# Fitting an antibody to a Myxococcia ferredoxin

A loop tryptophan, held by a cluster of light-chain side chains, is the landmark of this site on a 2Fe-2S ferredoxin from Myxococcia. The binder is an antibody Fv. All structures and binding effects here are computed predictions, not experimental findings.

Target sequence: MQCCVGTGGFMSWQRIEMAKEGENAAPGPPLAPGEKRAVRVGDQELLVLRLGDEYFAVSNRCTHAAWPLTNEPVDGMEIVCTLHGARFDVRDGCPTGGPASKPLASYPIELRDEQLYVRF

Starting design: VH: QVQLVQSGAEVKKPGSSVKVSCKASGGTFSNYRYHWVRQAPGQGLEWMGGILPSIDKTDYNQRFKGRVTITADESTSTAYMELSSLRSEDTAVYYCARWVFGTDDYYDFDYWGQGTLVTVSS VL: DIVMTQTPLSLSVTPGQPASISCRSSQSLEYDEIGSLLHWYLQKPGQSPQLLIYFASNRASGVPDRFSGSGSGTDFTLKISRVEAEDVGVYYCMQETPPSVTFGQGTKLEIK

A model of the two together, with the target as the first chain:
Amino acid sequence: MQCCVGTGGFMSWQRIEMAKEGENAAPGPPLAPGEKRAVRVGDQELLVLRLGDEYFAVSNRCTHAAWPLTNEPVDGMEIVCTLHGARFDVRDGCPTGGPASKPLASYPIELRDEQLYVRF
Amino acid sequence: QVQLVQSGAEVKKPGSSVKVSCKASGGTFSNYRYHWVRQAPGQGLEWMGGILPSIDKTDYNQRFKGRVTITADESTSTAYMELSSLRSEDTAVYYCARWVFGTDDYYDFDYWGQGTLVTVSS
Amino acid sequence: DIVMTQTPLSLSVTPGQPASISCRSSQSLEYDEIGSLLHWYLQKPGQSPQLLIYFASNRASGVPDRFSGSGSGTDFTLKISRVEAEDVGVYYCMQETPPSVTFGQGTKLEIK
Repeated sequence: MQCCVGTGGFMSWQRIEMAKEGENAAPGPPLAPGEKRAVRVGDQELLVLRLGDEYFAVSNRCTHAAWPLTNEPVDGMEIVCTLHGARFDVRDGCPTGGPASKPLASYPIELRDEQLYVRF
Repeated sequence: QVQLVQSGAEVKKPGSSVKVSCKASGGTFSNYRYHWVRQAPGQGLEWMGGILPSIDKTDYNQRFKGRVTITADESTSTAYMELSSLRSEDTAVYYCARWVFGTDDYYDFDYWGQGTLVTVSS
Repeated sequence: DIVMTQTPLSLSVTPGQPASISCRSSQSLEYDEIGSLLHWYLQKPGQSPQLLIYFASNRASGVPDRFSGSGSGTDFTLKISRVEAEDVGVYYCMQETPPSVTFGQGTKLEIK
């Protein structure tokens, strides 16, 4: 069941630059298990998460009050905004509790040759 | 409509502990932050700490470090604040509160309990 | 810790006259896309606090339009354009920057 606006669109896949200036590229898959990172791809501020061996990409801003999700806790498959308690499923961006009623934008993401790609 | 109902007034001796309850009714409990705020007689409001029950995440005002414990029981929709090693300066009304400030897509919610007077005297 | 300083600490106002309360924070309360994480409360005599203004300038539901908030950064103002008898109480500014919450010292408003 989809509670969010559709993803997928007219855009092609974009490579996500995970290393910051001055960092050496680590061999192996991006992010440690359980790790997340805010990244900028084009004009979009995304939160990229690795949960187990799966990757997810959502907007980095809580839809309730635009609080950044970069450092917010993850509970299972959900990101929890601690400003007021809004929570979202990272698989589709759907709100699952608390004060938020609008979903996070969610984007397809794939691992290819140890690099991540997202589609807008 | 959410109501926050607190436990009744207490009289305590210095060195003891007090545990105040805050029962939420009329809505979901776990996915909101609950705050504890106290007010000594004739004084202003002082935030003590809060909890987000859904992930059992607590945060405390460092002025109370080591003396305050905030918990929640999801099965009874009740938040608790326990203050230990009581002093006469801890005589105050203790409030629980839940507030949400958001966009036009959401109501502003500002719910406060009725307050619980704790008197610490020898 | 963020320190919140209110001035004045008390006001005595003739009904129908304006009132203005200042709140200063020890650090900026501005957050991109959110605005100012600064709120105003009124505590009427014998009552729990009640919200007046959130995010510096948005009136809470049911709050009369004679109340307005303004400011940004570290300096904020609550104004009452024409004070009425029901406005008596103590006004608090409050910052909420998780995990931290801090109230100002309060401003007591009385009617002359």

That tryptophan is target Trp67. Antibody residues are always marked heavy or light, and unmarked residues belong to the target. Numbering runs sequentially along each chain rather than following an antibody scheme.

## Round 1: heavy N31V and Y32R

Consider heavy N31V with heavy Y32R, a pair predicted to worsen binding. In CDR-H1, heavy Asn31 originally rests against target Arg87 and Gly97, while heavy Tyr32 covers Gly98 and Pro99. Neither replacement can be placed reliably, so losing the ring is only a possible explanation, and neither change can be blamed alone.

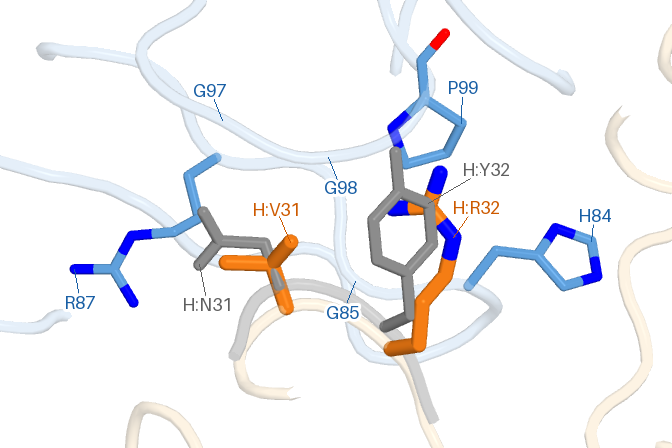
Heavy N31V and Y32R, with old side chains in gray, new ones in orange, and target residues including Arg87, Gly97 and Pro99 in blue. Each close-up shows one of several predicted models, with close polar atoms joined by dashes; the description keeps to bonds found in a majority of the models.

## Round 2: heavy Y106M and light F55V

The binder bearing heavy Y106M and light F55V is expected to bind about as tightly as the starting design. Heavy Tyr106 touches target Pro99 and Ala100 and hydrogen-bonds to the Pro99 backbone, while light Phe55 grazes Ala65. Neither replacement keeps a lasting contact. Heavy Val100 now reaches His64, which may compensate, but the pair is dropped.

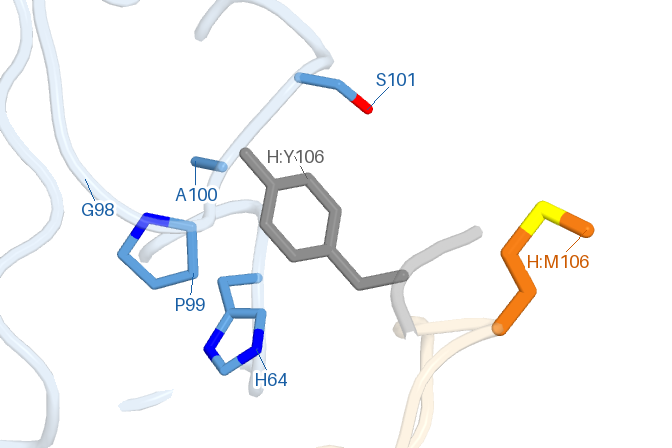
Heavy Y106M near target His64, Pro99 and Ala100.

## Round 3: heavy I55L and D105E

Our model estimates that heavy I55L with heavy D105E leaves binding about the same. In CDR-H2, leucine covers target Pro73, Asp75 and Val80 just as isoleucine does. Heavy Glu105 adds a hydrogen bond to Ser101 where the shorter aspartate has no stable partner, yet no net benefit follows. Neither change is kept.

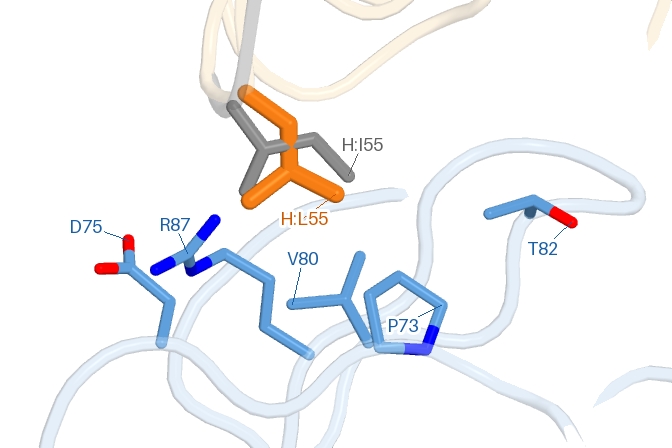
Heavy I55L near target Pro73, Asp75 and Val80.

## Round 4: light Y31H

Consider light Y31H, which tends to leave predicted binding alone. Both rings lie against target Trp67, suggesting that this CDR-L1 position can use either flat side chain to meet the indole. Tyrosine stays.

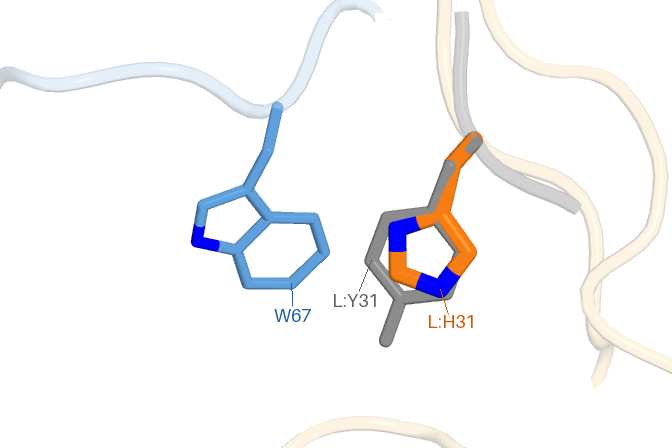
Light Y31H beside target Trp67.

## Round 5: heavy I55K

With heavy I55K, the binder is predicted to engage the target far less tightly than the best design so far, still the starting one. Lysine has no reliable placement on the patch formed by Pro73, Asp75 and Val80. Since leucine is tolerated, the patch probably needs nonpolar cover more than a partner for its aspartate.

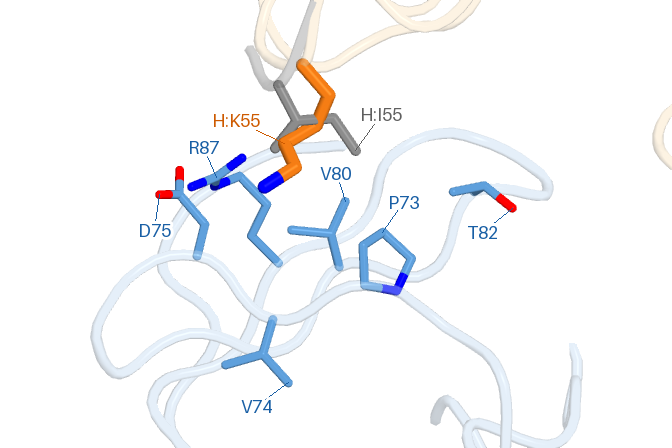
Heavy I55K with target Pro73, Asp75 and Val80.

## Round 6: heavy V100D and Y107T

Our model estimates that heavy V100D with heavy Y107T boosts binding, making this the best design so far. Heavy Val100 touches target His84 and Pro99, whereas aspartate keeps the Pro99 contact and hydrogen-bonds to His64. Heavy Thr107 brushes His64, where tyrosine has no consistent contact.

Between them, heavy Thr103 gains a backbone-to-backbone hydrogen bond with His64 and leans on Ala65. CDR-H3 seems to fit this target loop better, though the credit belongs to the pair.

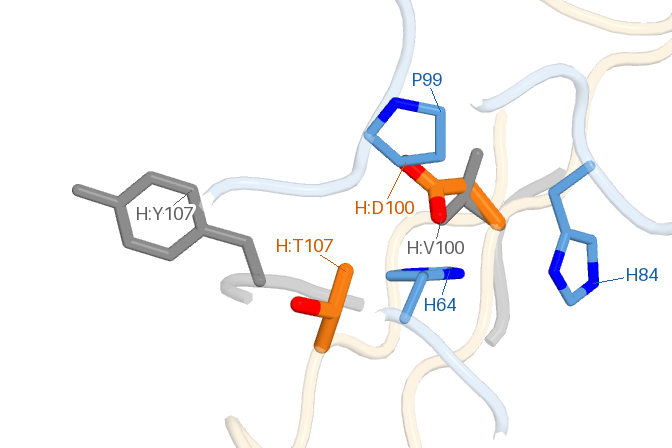
Heavy V100D and Y107T with target His64, His84 and Pro99.

## Round 7: heavy D104Y

Take heavy D104Y, which makes little difference to computed binding. Aspartate only skims target Thr63, His64 and Lys102. Tyrosine settles against Thr63 and Ala66, and its backbone hydrogen-bonds to that of His64. The contacts do not explain why this closer fit earns nothing, and aspartate stays.

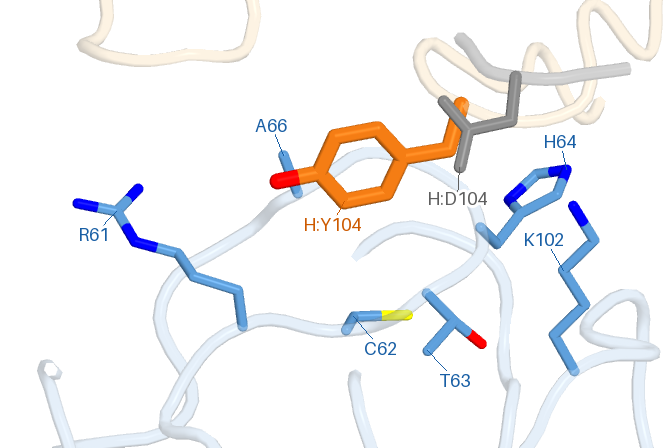
Heavy D104Y near target Thr63, His64, Ala66 and Lys102.

## Round 8: heavy D100Y

The binder bearing heavy D100Y is predicted to hold the target less tightly than the best design so far. Tyrosine touches His64, His84 and Pro99 but gives up the aspartate's hydrogen bond to His64. Heavy Phe101 also loses its backbone bond to His84. The bulky ring plausibly disturbs these polar pairings, and it is discarded.

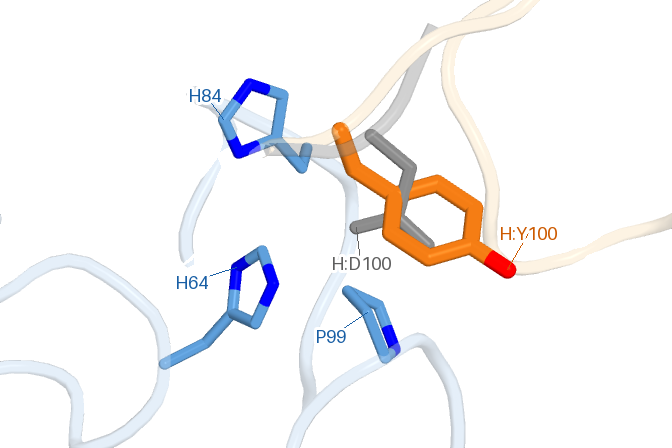
Heavy D100Y among target His64, His84 and Pro99.

## Round 9: heavy Y32N

By our model's estimate, heavy Y32N diminishes binding. Tyrosine's contact with target Gly98 and Pro99 gives way to a glancing touch on His84, although heavy Asp100 gains packing against His64. Aromatic faces sit well on glycine and proline, and a small amide is probably a poor substitute. The change is dropped.

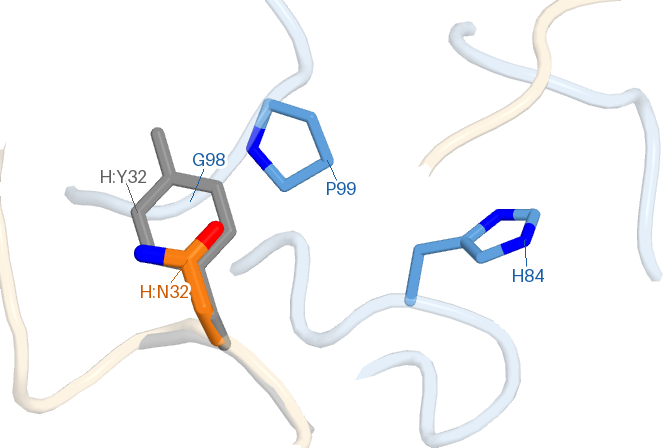
Heavy Y32N near target His84, Gly98 and Pro99.

## Round 10: heavy Y32F

Consider heavy Y32F, which is expected to leave binding much as it is. Phenylalanine covers target Gly98 and Pro99 as tyrosine does. Alongside the asparagine result, this suggests that the ring matters and the hydroxyl is dispensable. With no gain, tyrosine remains.

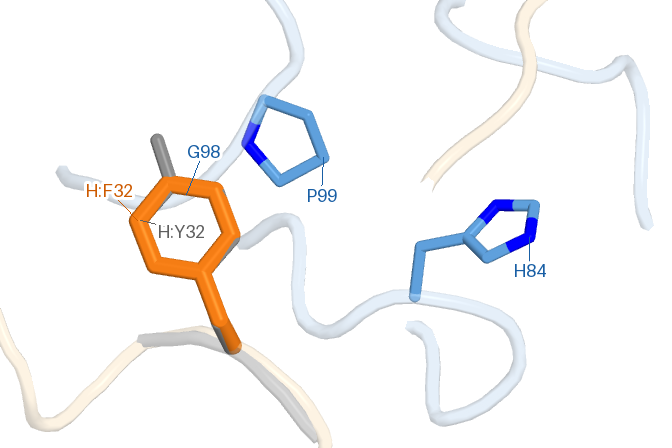
Heavy Y32F near target His84, Gly98 and Pro99.

## Round 11: light D32E

The binder bearing light D32E is modelled as binding more tightly than the best design so far, and replaces it. Light Asp32 already makes a backbone hydrogen bond to target Arg61. Glutamate keeps it and adds a salt bridge to the same arginine, presumably because the extra methylene brings the charge within reach.

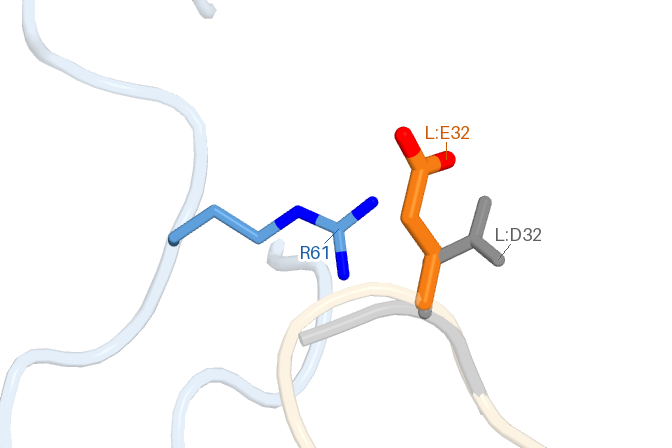
Light D32E beside target Arg61.

## Round 12: heavy F101L

Our model finds binding essentially unchanged by heavy F101L, which is not kept. The residue's backbone hydrogen bond, by now directed at target His64, switches to His84. Heavy Asp104 gains contact with Thr63 and His64, including a backbone bond, while heavy Asp100 loses its packing against His84. This position appears to work mainly through its backbone.

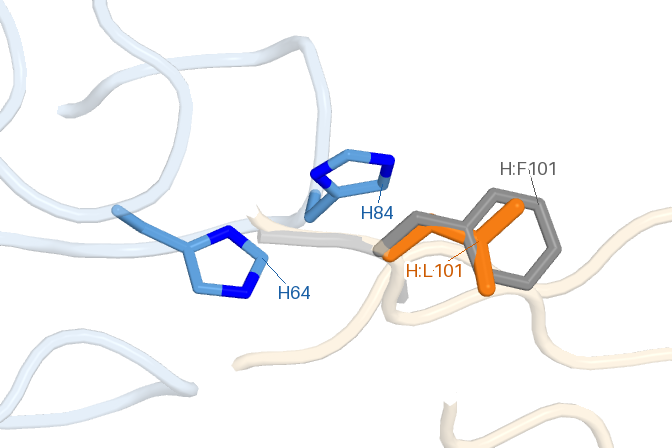
Heavy F101L with target His64 and His84.

## Round 13: heavy L52T

Take heavy L52T, which is predicted to worsen binding sharply. In CDR-H2, leucine fits against target Thr82 and Gly85, whereas threonine hardly reaches Val80 and Thr82. New packing by heavy Asn31, heavy Arg33 and heavy Ser54 does not rescue it. Leucine stays, its nonpolar reach probably filling the space beside the glycine.

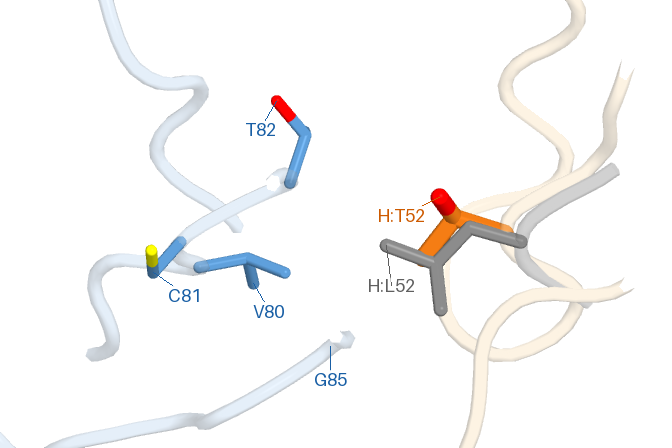
Heavy L52T near target Val80, Thr82 and Gly85.

## Round 14: heavy T107V and light E32Y

With heavy T107V and light E32Y, the binder is expected to engage less tightly than the best design so far. Heavy Val107 preserves the packing that threonine now makes against target His64. Light Tyr32 loses both the salt bridge and the backbone bond to Arg61. That is the likelier cause, although the changes are not tested separately. Both are dropped.

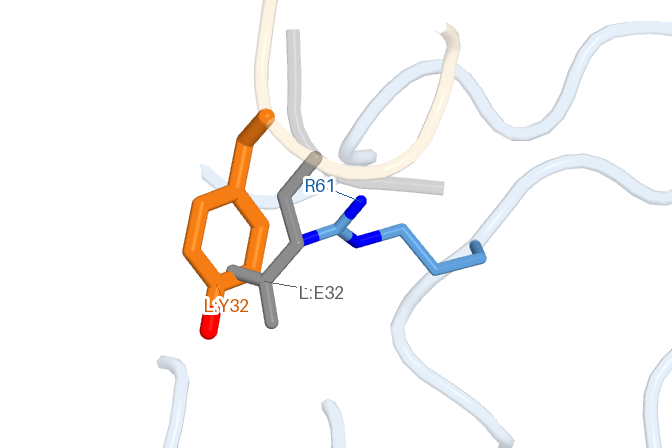
Light E32Y beside target Arg61.

## Round 15: heavy G102S

Our model estimates that heavy G102S boosts binding greatly, and it is kept. Glycine only grazes target His64 and Ala65, but serine nestles against His64 and hydrogen-bonds to its backbone. Heavy Asp104 gains a backbone-to-backbone bond with His64, while heavy Phe101 loses its bond and heavy Thr107 its packing there. Serine may also steady CDR-H3, being less flexible than glycine.

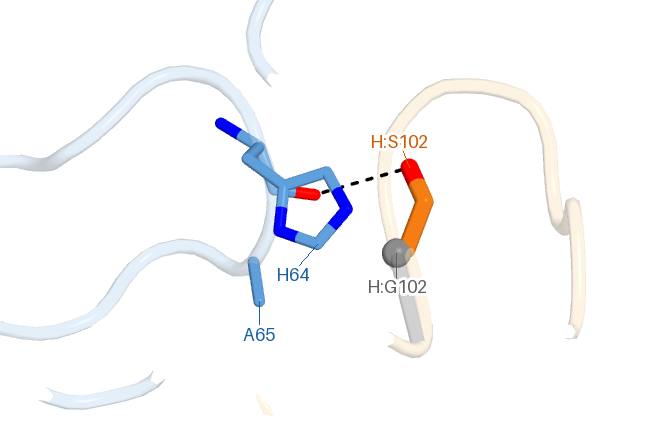
Heavy G102S with target His64 and Ala65.

## What this target wants from a binder

The best design overall carries heavy V100D, G102S and Y107T plus light D32E, and is predicted to bind far better than the start.

Final design: VH: QVQLVQSGAEVKKPGSSVKVSCKASGGTFSNYRYHWVRQAPGQGLEWMGGILPSIDKTDYNQRFKGRVTITADESTSTAYMELSSLRSEDTAVYYCARWDFSTDDYTDFDYWGQGTLVTVSS VL: DIVMTQTPLSLSVTPGQPASISCRSSQSLEYEEIGSLLHWYLQKPGQSPQLLIYFASNRASGVPDRFSGSGSGTDFTLKISRVEAEDVGVYYCMQETPPSVTFGQGTKLEIK

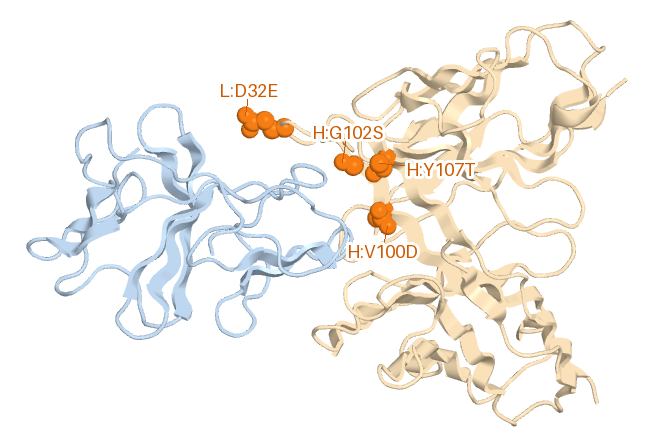
The final complex, with the target in pale blue, the binder in pale orange and the changed side chains as orange spheres.

The predictions favor small polar residues in CDR-H3 along the target's His64 loop. Heavy Ser102, heavy Thr103 and heavy Asp104 all hydrogen-bond to the His64 backbone, and heavy Asp104 also forms a salt bridge with Lys102. Heavy Asp100 and heavy Thr107 are favored as a pair, though the aspartate ends up against His84 and Pro99 without its earlier bond to His64.

Elsewhere they favor leucine at heavy 52, isoleucine or leucine at heavy 55, an aromatic ring at heavy 32 over Gly98 and Pro99, and glutamate at light 32 to reach Arg61. Trp67 stays cradled by light Tyr31, light Ile34, light Leu37 and light Pro98, with histidine tolerated at light 31.

The predictions argue most strongly against threonine at heavy 52 and lysine at heavy 55. They also discourage removing the ring at heavy 32, putting tyrosine at heavy 100 and, probably, giving up the acid at light 32. Extra contacts alone do not guarantee better predicted binding.